Designing a nanobody against a DinB-like domain-containing protein from Bacteroidota

Target, the DinB-like domain-containing protein: MQNSINKIRQVRLFILRQLDGLSNEQLNRIPEGFNNNIIWNIAHLICAGQGLSYLRSGLPATVDQKYIVPFRTGTKPEGIIADAETDTIKELFINSIDDMERDYNNSIFQQQTYTPSEGIQKGYGITLSNIDDALDFLLYHEGLHSGQILALKRLVV

Starting nanobody, numbered sequentially rather than by an antibody scheme: QVQLQESGGGLVQAGGSLRLSCVASGRTSSGDERVWFRQAPGKERKFVAAIDDAVTLYAESVKGRFTISRDNAKNTVHLQMNSLKPEDTAVYYCHSFILYLQRHYWGKGTQVTVSS

The predicted pose of the binder on its target:
Amino acid sequence: MQNSINKIRQVRLFILRQLDGLSNEQLNRIPEGFNNNIIWNIAHLICAGQGLSYLRSGLPATVDQKYIVPFRTGTKPEGIIADAETDTIKELFINSIDDMERDYNNSIFQQQTYTPSEGIQKGYGITLSNIDDALDFLLYHEGLHSGQILALKRLVV
Amino acid sequence: QVQLQESGGGLVQAGGSLRLSCVASGRTSSGDERVWFRQAPGKERKFVAAIDDAVTLYAESVKGRFTISRDNAKNTVHLQMNSLKPEDTAVYYCHSFILYLQRHYWGKGTQVTVSS
């Protein structure tokens, strides 16, 4: 179970390497046939990680709400994210996993009542009953959006 | 198909309270996110608060004054608005994104007017 956070970190590092050489315009571009872009998917992973770990454990998020609210499931880009903000999002992408690992290793999540997501239960038939179940699901979710990012990258280069 | 109906708007003096309701009909579940947005005359629609089955989120401008809640038995989401200010004057819209349908649904809105 603890190994899942390290795997999530490694997947995020892999994702960041895929962004090497992309301009801010490419990160923000919405290719024909798509409803979002590379930077939305990065921020969405931050949002989902915070939601399924901290928020479902009854804990406050460790990132500012401006990196959660616009990137919730079902949202789409509403404008161009400036260079300074895309840089911040890339930093939070790793820093938020470091925070999660610290708090997991200090048993912060394990002391809380965890509230399973009904949306995931209904959509996948999977019940996430605790932080460990959530981390396993998050690893899958990182893979889902990694695939989306790789597809988007091919359309912007 | 999902339909959303807002109610509870009206005229109130600054410092007062209102309770908005958003009733969903059709194929819905408690896991579906419900969101309140508001739109002041001549302004862009702004996020106010969101709730899914357990998680709530609030715009910074309403934290501590507004409370979102849900009554799953009635498929209803409420927005309790306390300590109202003239700047809270807007049409309030209920929104839902239904994940398994991949669809967005909007209510027609309810007017809230806060007089000084």
């Amino acid at each position: 179970m603890q190994n899942s956070i390290n795997k999530i970190r490694q997947v995020r590092l892999f994702i960041l390497r895929q962004l090497d050489g992309l301009s801010n315009e490419q990160l923000n571009r919405i290719p024909e046939g798509f409803n979002n872009n590379i930077i939305w998917n990065i921020a969405h992973l931050i949002c989902a990680g915070q939601g399924l770990s901290y928020l479902r454990s009854g804990l406050p998020a460790t990132v500012d709400q401006k990196y959660i609210v616009p990137f919730r499931t079902g949202t789409k880009p509403e404008g161009i994210i400036a260079d300074a903000e895309t840089d911040t999002i890339k930093e939070l992408f790793i820093n938020s996993i470091d925070d999660m690992e610290r708090d997991y290793n200090n048993s912060i999540f394990q002391q809380q009542t965890y509230t399973p997501s009904e949306g995931i239960q209904k959509g996948y038939g999977i019940t996430l009953s605790n932080i460990d179940d959530a981390l396993d699901f998050l690893l899958y979710h990182e893979g889902l959006h990694s695939g989306q990012i790789l597809a988007l990258k091919r359309l912007v280069v | 198909q999902v339909q959303l109906q807002e109610s509870g708007g009206g005229l109130v003096q600054a410092g007062g309270s209102l309770r908005l309701s958003c009733v969903a009909s059709g194929r819905t579940s408690s896991g579906d996110e419900r969101v309140w947005f508001r739109q002041a005359p001549g302004k862009e629609r702004k996020f106010v608060a969101a709730i899914d089955d357990a998680v709530t989120l609030y715009a910074e401008s309403v934290k501590g004054r507004f409370t979102i809640s849900r009554d799953n038995a009635k498929n209803t989401v409420h927005l309790q608005m306390n300590s109202l200010k003239p700047e809270d004057t807007a049409v309030y819209y209920c929104h839902s994104f239904i994940l398994y349908l991949q669809r967005h649904y909007w209510g027609k809105g309810t007017q809230v007017t806060v007089s000084s």

All structures and binding outcomes here are computer predictions, not measurements.

Trial 1. Think of E33D/A54G as a large downgrade to predicted binding. In the starting design, E33 in CDR1 forms a salt bridge with target R72, and A54 in CDR2 rests against target T115. The variant cannot be placed reliably on the target. Aspartate keeps the charge but has a shorter reach, while glycine removes a methyl group and loosens the backbone. Either change could be responsible, since they are made together. The starting design remains the incumbent, the best so far.

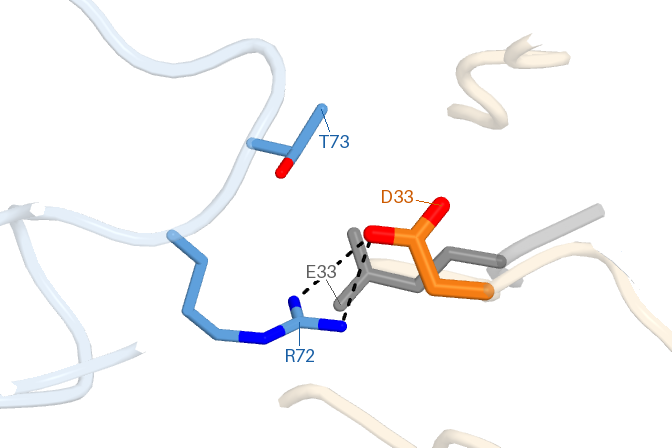
E33D beside target R72 and T73, with the old side chain in gray, the new one in orange and target residues in blue. These views use one predicted model apiece and draw its polar contacts as dashes; some don't hold up in repeat predictions, and the text doesn't count them.

Trial 2. For G31R/L57P, predicted affinity is severely compromised. G31 in CDR1 hydrogen-bonds through its backbone to target E118, and L57 in CDR2 lies against target I68, V69 and R72. With both replaced, no dependable binding mode emerges. Arginine adds bulk where there was no side chain, and proline restricts the backbone while offering less nonpolar reach than leucine. This trial cannot separate the two effects, and neither mutation is kept.

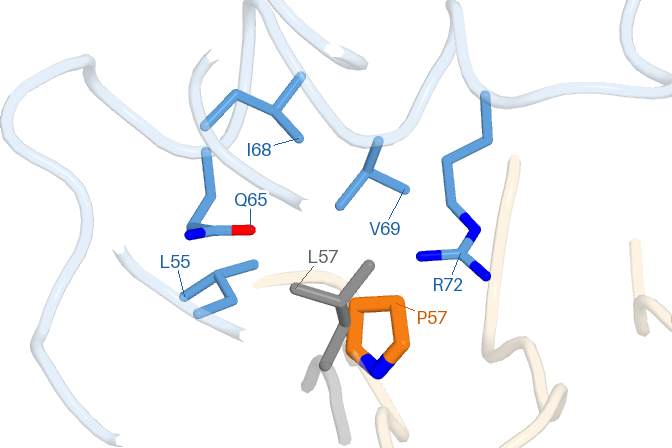
L57P with target L55, Q65, I68, V69 and R72.

Trial 3. Given H104N, modelled binding stays about level. H104 in CDR3 only grazes target G74, and asparagine does the same. Elsewhere, binder L57 loses its contact with target R72 at no evident cost. Exchanging one polar side chain for another at the rim of the interface seems to matter little, and the incumbent stands.

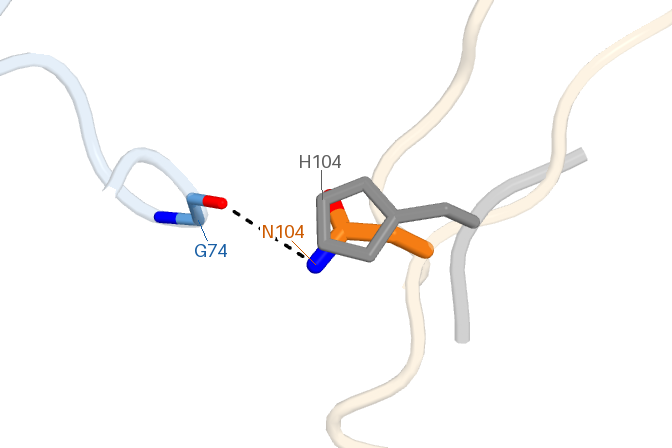
H104N next to target G74.

Trial 4. The G31R variant is predicted to leave the nanobody far less able to bind. The backbone hydrogen bond from G31 to target E118 gives way to a complex too uncertain to interpret. Arginine might seem a natural partner for glutamate, but this stretch of CDR1 probably needs glycine's small size or flexibility to bring its backbone close. G31R is rejected. Because it does so much damage alone, trial 2 tells us little about L57P.

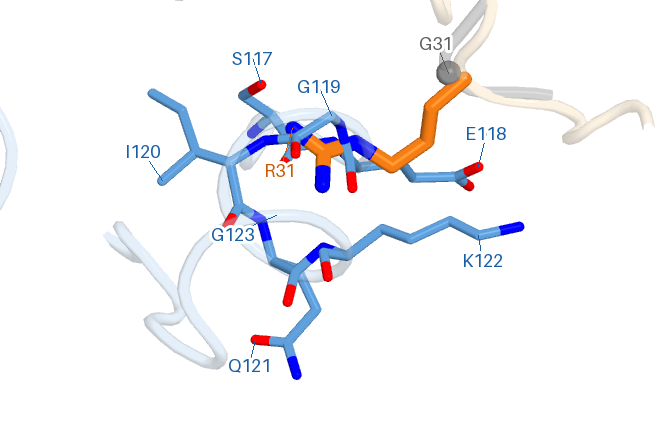
G31R, laid onto the earlier design's pose, with target residues S117 through G123.

Trial 5. Applied to the incumbent, S29Y/F97Y is predicted to be roughly neutral for binding. S29 in CDR1 touches target K122, and the larger tyrosine extends that contact to target E118 and G119. In CDR3, Y97 lies against target T73 and G74 just as F97 does. Note that covering more of the target does not by itself improve a design. The pair is not carried forward.

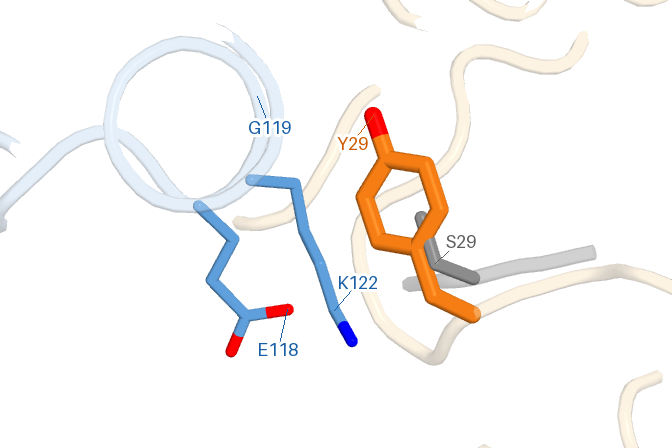
S29Y with target E118, G119 and K122.

Trial 6. After S29D, computed binding remains comparable. Serine's contact with target K122 disappears, and the aspartate puts a negative charge near the likewise negative target E118 without forming a salt bridge to the lysine. Together with trial 5, this suggests that binder position 29 is tolerant and contributes little. S29 stays.

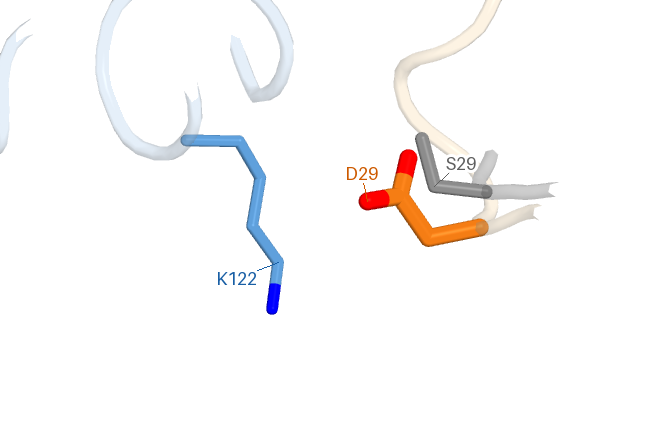
S29D beside target K122.

Trial 7. Think of Y58T as an upgrade to predicted binding. Y58 in CDR2 hydrogen-bonds to target Q65 through its backbone, and T58 keeps that bond, so the contacts do not explain the gain. One possibility is that threonine, a β-branched residue that favors extended backbones, suits this part of the nanobody better. The Y58T design becomes the incumbent.

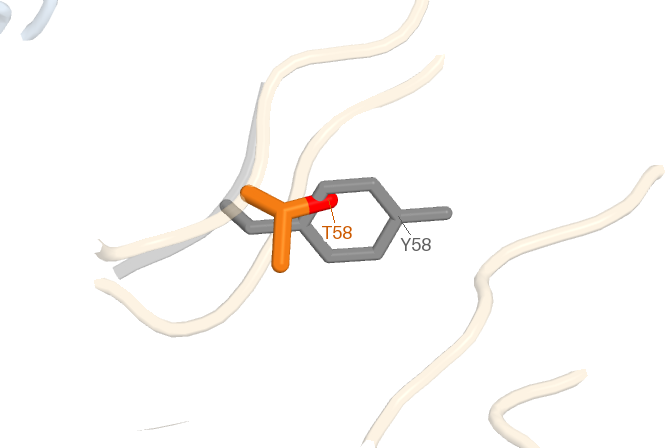
Y58T, with no target residue near enough to be drawn.

Trial 8. For L57I/F97Y, predicted affinity is essentially unaltered. In the new incumbent, L57 only brushes target L55, Q65, I68, V69 and R72, whereas isoleucine settles against target L55. Position 97 contacts target G74 with either aromatic ring, and binder E60 gains a backbone hydrogen bond to target Q65. These conservative substitutions appear to rearrange contacts without a net benefit, and they are set aside.

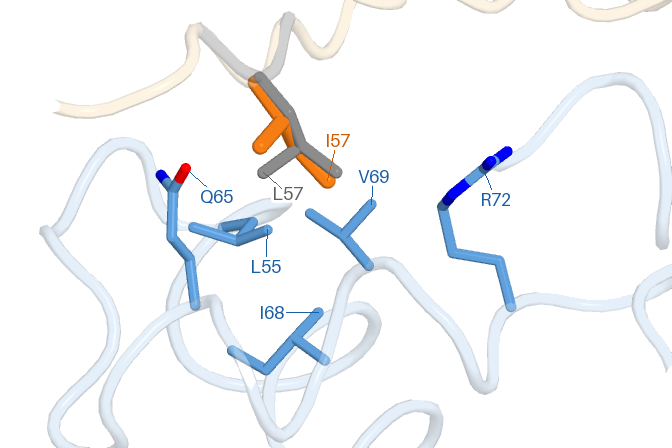
L57I among target L55, Q65, I68, V69 and R72.

Trial 9. Given Q102F, modelled binding drops. Neither glutamine nor phenylalanine at this CDR3 position makes a lasting contact with the target, so the interface offers no direct explanation. A large nonpolar ring may alter the conformations that the loop prefers. Q102 is retained.

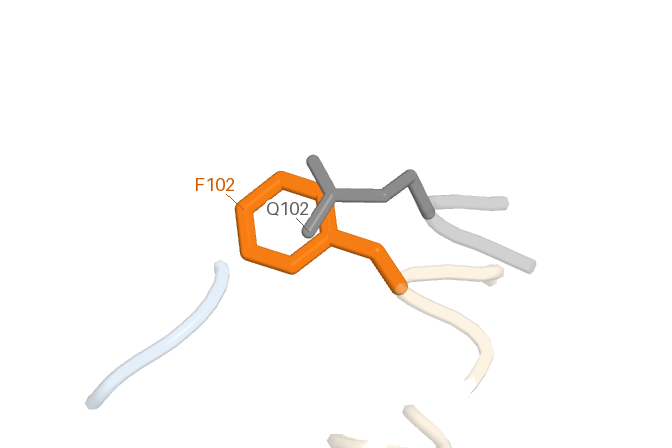
Q102F, with no target residue within drawing range.

Trial 10. The F97L variant is expected to be much less able to bind. F97 lies against target G74, and leucine still touches that residue, so no lost contact accounts for the fall. Glycine leaves the target backbone exposed, and a flat ring may cover it better than a branched side chain, or may better support CDR3. That reading fits the tolerance of tyrosine in trials 5 and 8. The incumbent is unchanged.

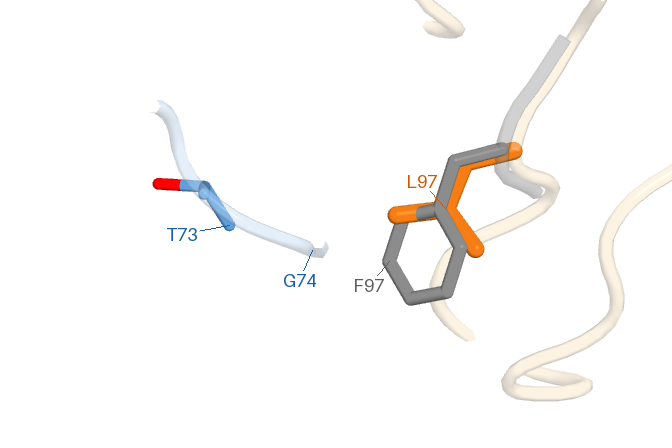
F97L with target T73 and G74.

Trial 11. Applied to the incumbent, S30L is predicted to be highly detrimental to binding. S30 in CDR1 hydrogen-bonds to target E118, and the leucine variant has no trustworthy placement on the target. Leucine lacks a hydroxyl and would bring nonpolar bulk up to a carboxylate, which plausibly explains the loss. S30 is kept, and it seems far more demanding than its neighbor S29.

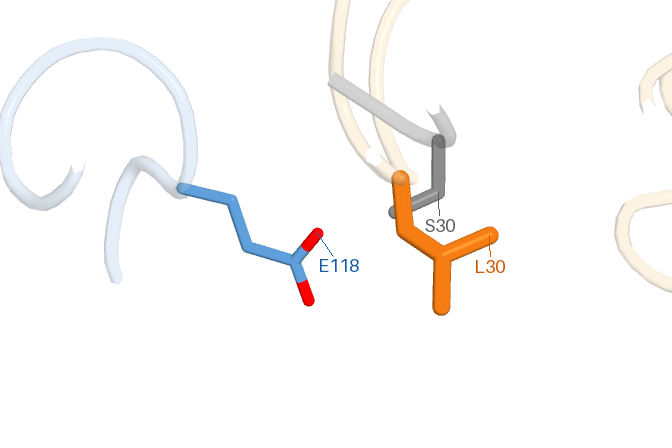
S30L beside target E118.

Trial 12. After D52T, computed binding deteriorates sharply. D52 in CDR2 forms a salt bridge with target R56, and with threonine in its place the complex becomes uncertain. Threonine is polar and similar in size, but it is uncharged and branches close to the backbone. The likely lesson is that target R56 needs a carboxylate here. D52 stays.

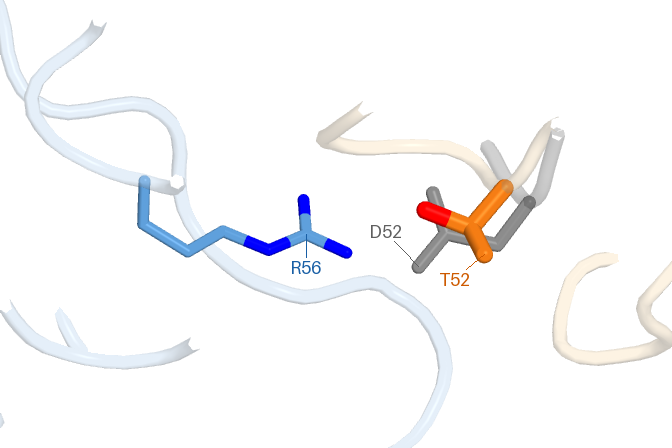
D52T, laid onto the earlier design's pose, with target R56.

Trial 13. Think of F97Y/L99W as an upgrade to modelled binding. L99 in CDR3 hardly reaches target T73, whereas tryptophan packs against T73 and the target's helical residues G119, G123 and Y124. Glycines in a helix leave a shallow surface that a broad ring can cover. Y97 contacts target T73 as well as G74, binder L57 regains target I68 and V69, and binder Y100 reaches target G123. In exchange, binder D53 stops packing against target E118, binder V55 leaves target R56, and binder H104 loses a hydrogen bond to the backbone of target G74. Tryptophan is the likelier contributor, but this trial does not isolate it. Both mutations join Y58T in the incumbent.

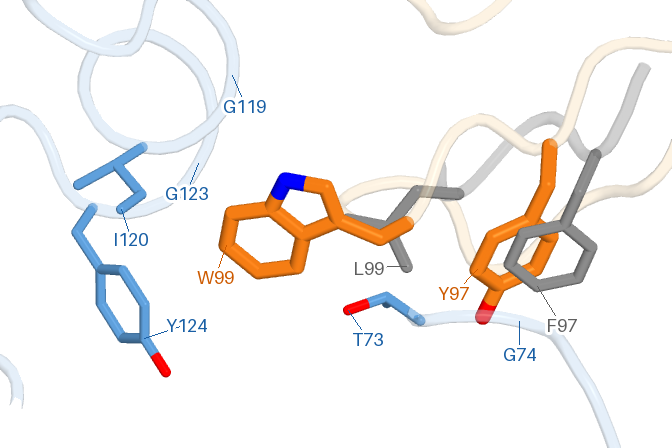
F97Y/L99W with target T73, G74, G119, I120, G123 and Y124.

Trial 14. For D53N, predicted affinity is improved. D53 in CDR2 has a salt bridge to target R56 and a hydrogen bond to the backbone of target E118, but its charge also lies near the E118 carboxylate. Neutral asparagine hydrogen-bonds to target R56 and the backbone of target P116, and packs against E118. Binder V55 returns to target R56, and binder W99 gains a hydrogen bond to the backbone of target G119. Relief of repulsion probably outweighs the lost salt bridge, especially with binder D52 still paired to R56. D53N is carried forward.

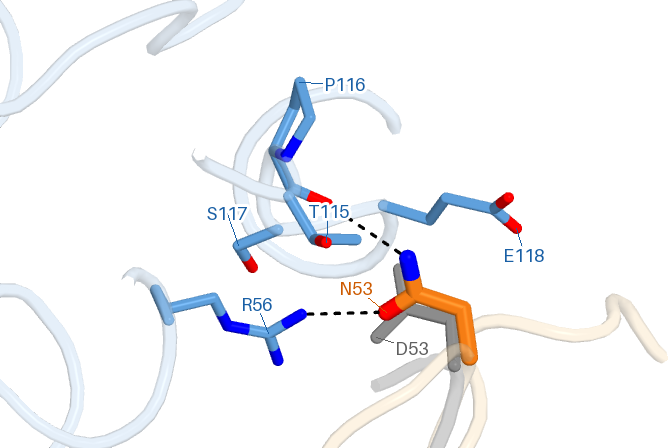
D53N with target R56, T115, P116, S117 and E118.

Trial 15. Given D52W/A54T, modelled binding drops steeply. In the incumbent, D52 pairs with target R56 and A54 touches target T115, but the variant yields no reliable complex. Tryptophan removes the charge and adds considerable bulk, and threonine may crowd the space that alanine fills. Loss of the carboxylate would agree with trial 12, although A54T could also contribute. Neither is adopted.

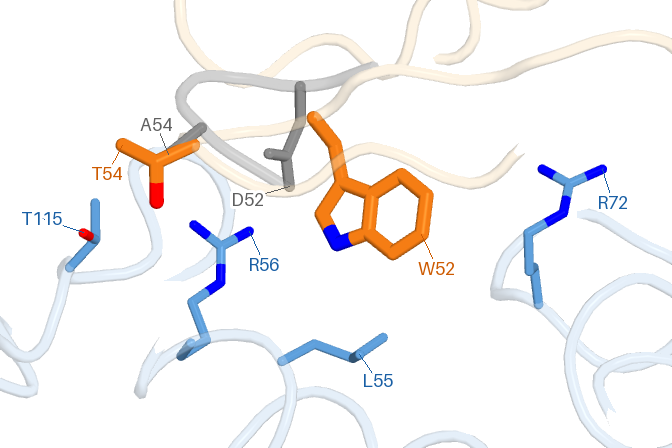
D52W/A54T, laid onto the earlier design's pose, with target L55, R56, R72 and T115.

Trial 16. The W99L variant is predicted to leave the nanobody less able to bind. Leucine only skims target T73 and G119, giving up tryptophan's packing on target G123 and Y124 and its hydrogen bond to the G119 backbone. Binder Y100 also loses target G123. New packing of binder E33 on target R72, and a restored bond from binder H104 to the target G74 backbone, do not compensate. This reversion isolates position 99 and supports a real contribution from tryptophan in the model, so W99 stays.

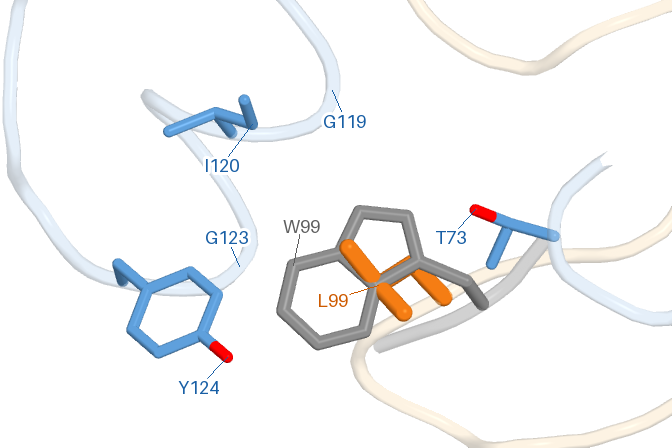
W99L with target T73, G119, I120, G123 and Y124.

The best design overall is that of trial 14, carrying D53N/Y58T/F97Y/L99W. Its modelled interface is confident, and it is predicted to bind far better than the starting nanobody.

Final sequence: QVQLQESGGGLVQAGGSLRLSCVASGRTSSGDERVWFRQAPGKERKFVAAIDNAVTLTAESVKGRFTISRDNAKNTVHLQMNSLKPEDTAVYYCHSYIWYLQRHYWGKGTQVTVSS

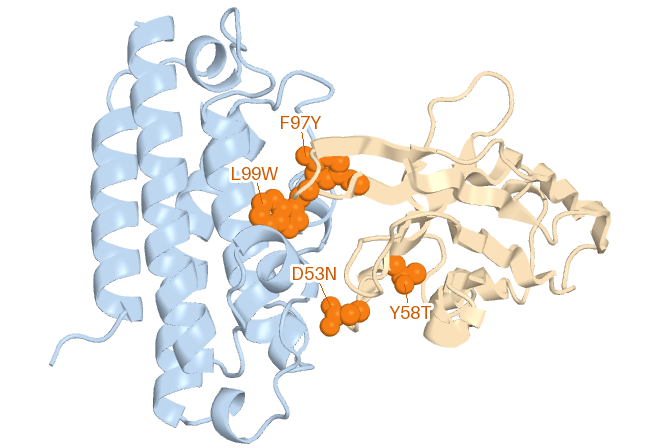
The whole final complex, with the target in pale blue, the binder in pale orange and the side chains that differ from the start as orange spheres.

What does this target want from a binder? Around target R56 and E118, the predictions favor carefully placed polar groups: aspartate at binder position 52 for the salt bridge, neutral asparagine at 53, and serine and glycine at 30 and 31 to hydrogen-bond with E118. Over target T73, G74, G119, G123 and Y124, they favor aromatic rings, with phenylalanine or tyrosine at binder position 97 and tryptophan at 99. Threonine is preferred to tyrosine at binder position 58, for reasons the contacts leave open.

The best design also keeps binder E33 paired with target R72, A54 against target T115, and F47, V55 and L57 along the target surface from L55 to R72, though no trial tests these individually. Binder positions 29 and 104 appear tolerant of the substitutions tried. The predictions argue against bulky residues at binder positions 30 and 31, loss of the carboxylate at 52, a negative charge at 53, leucine in place of the rings at 97 or 99, and phenylalanine at 102.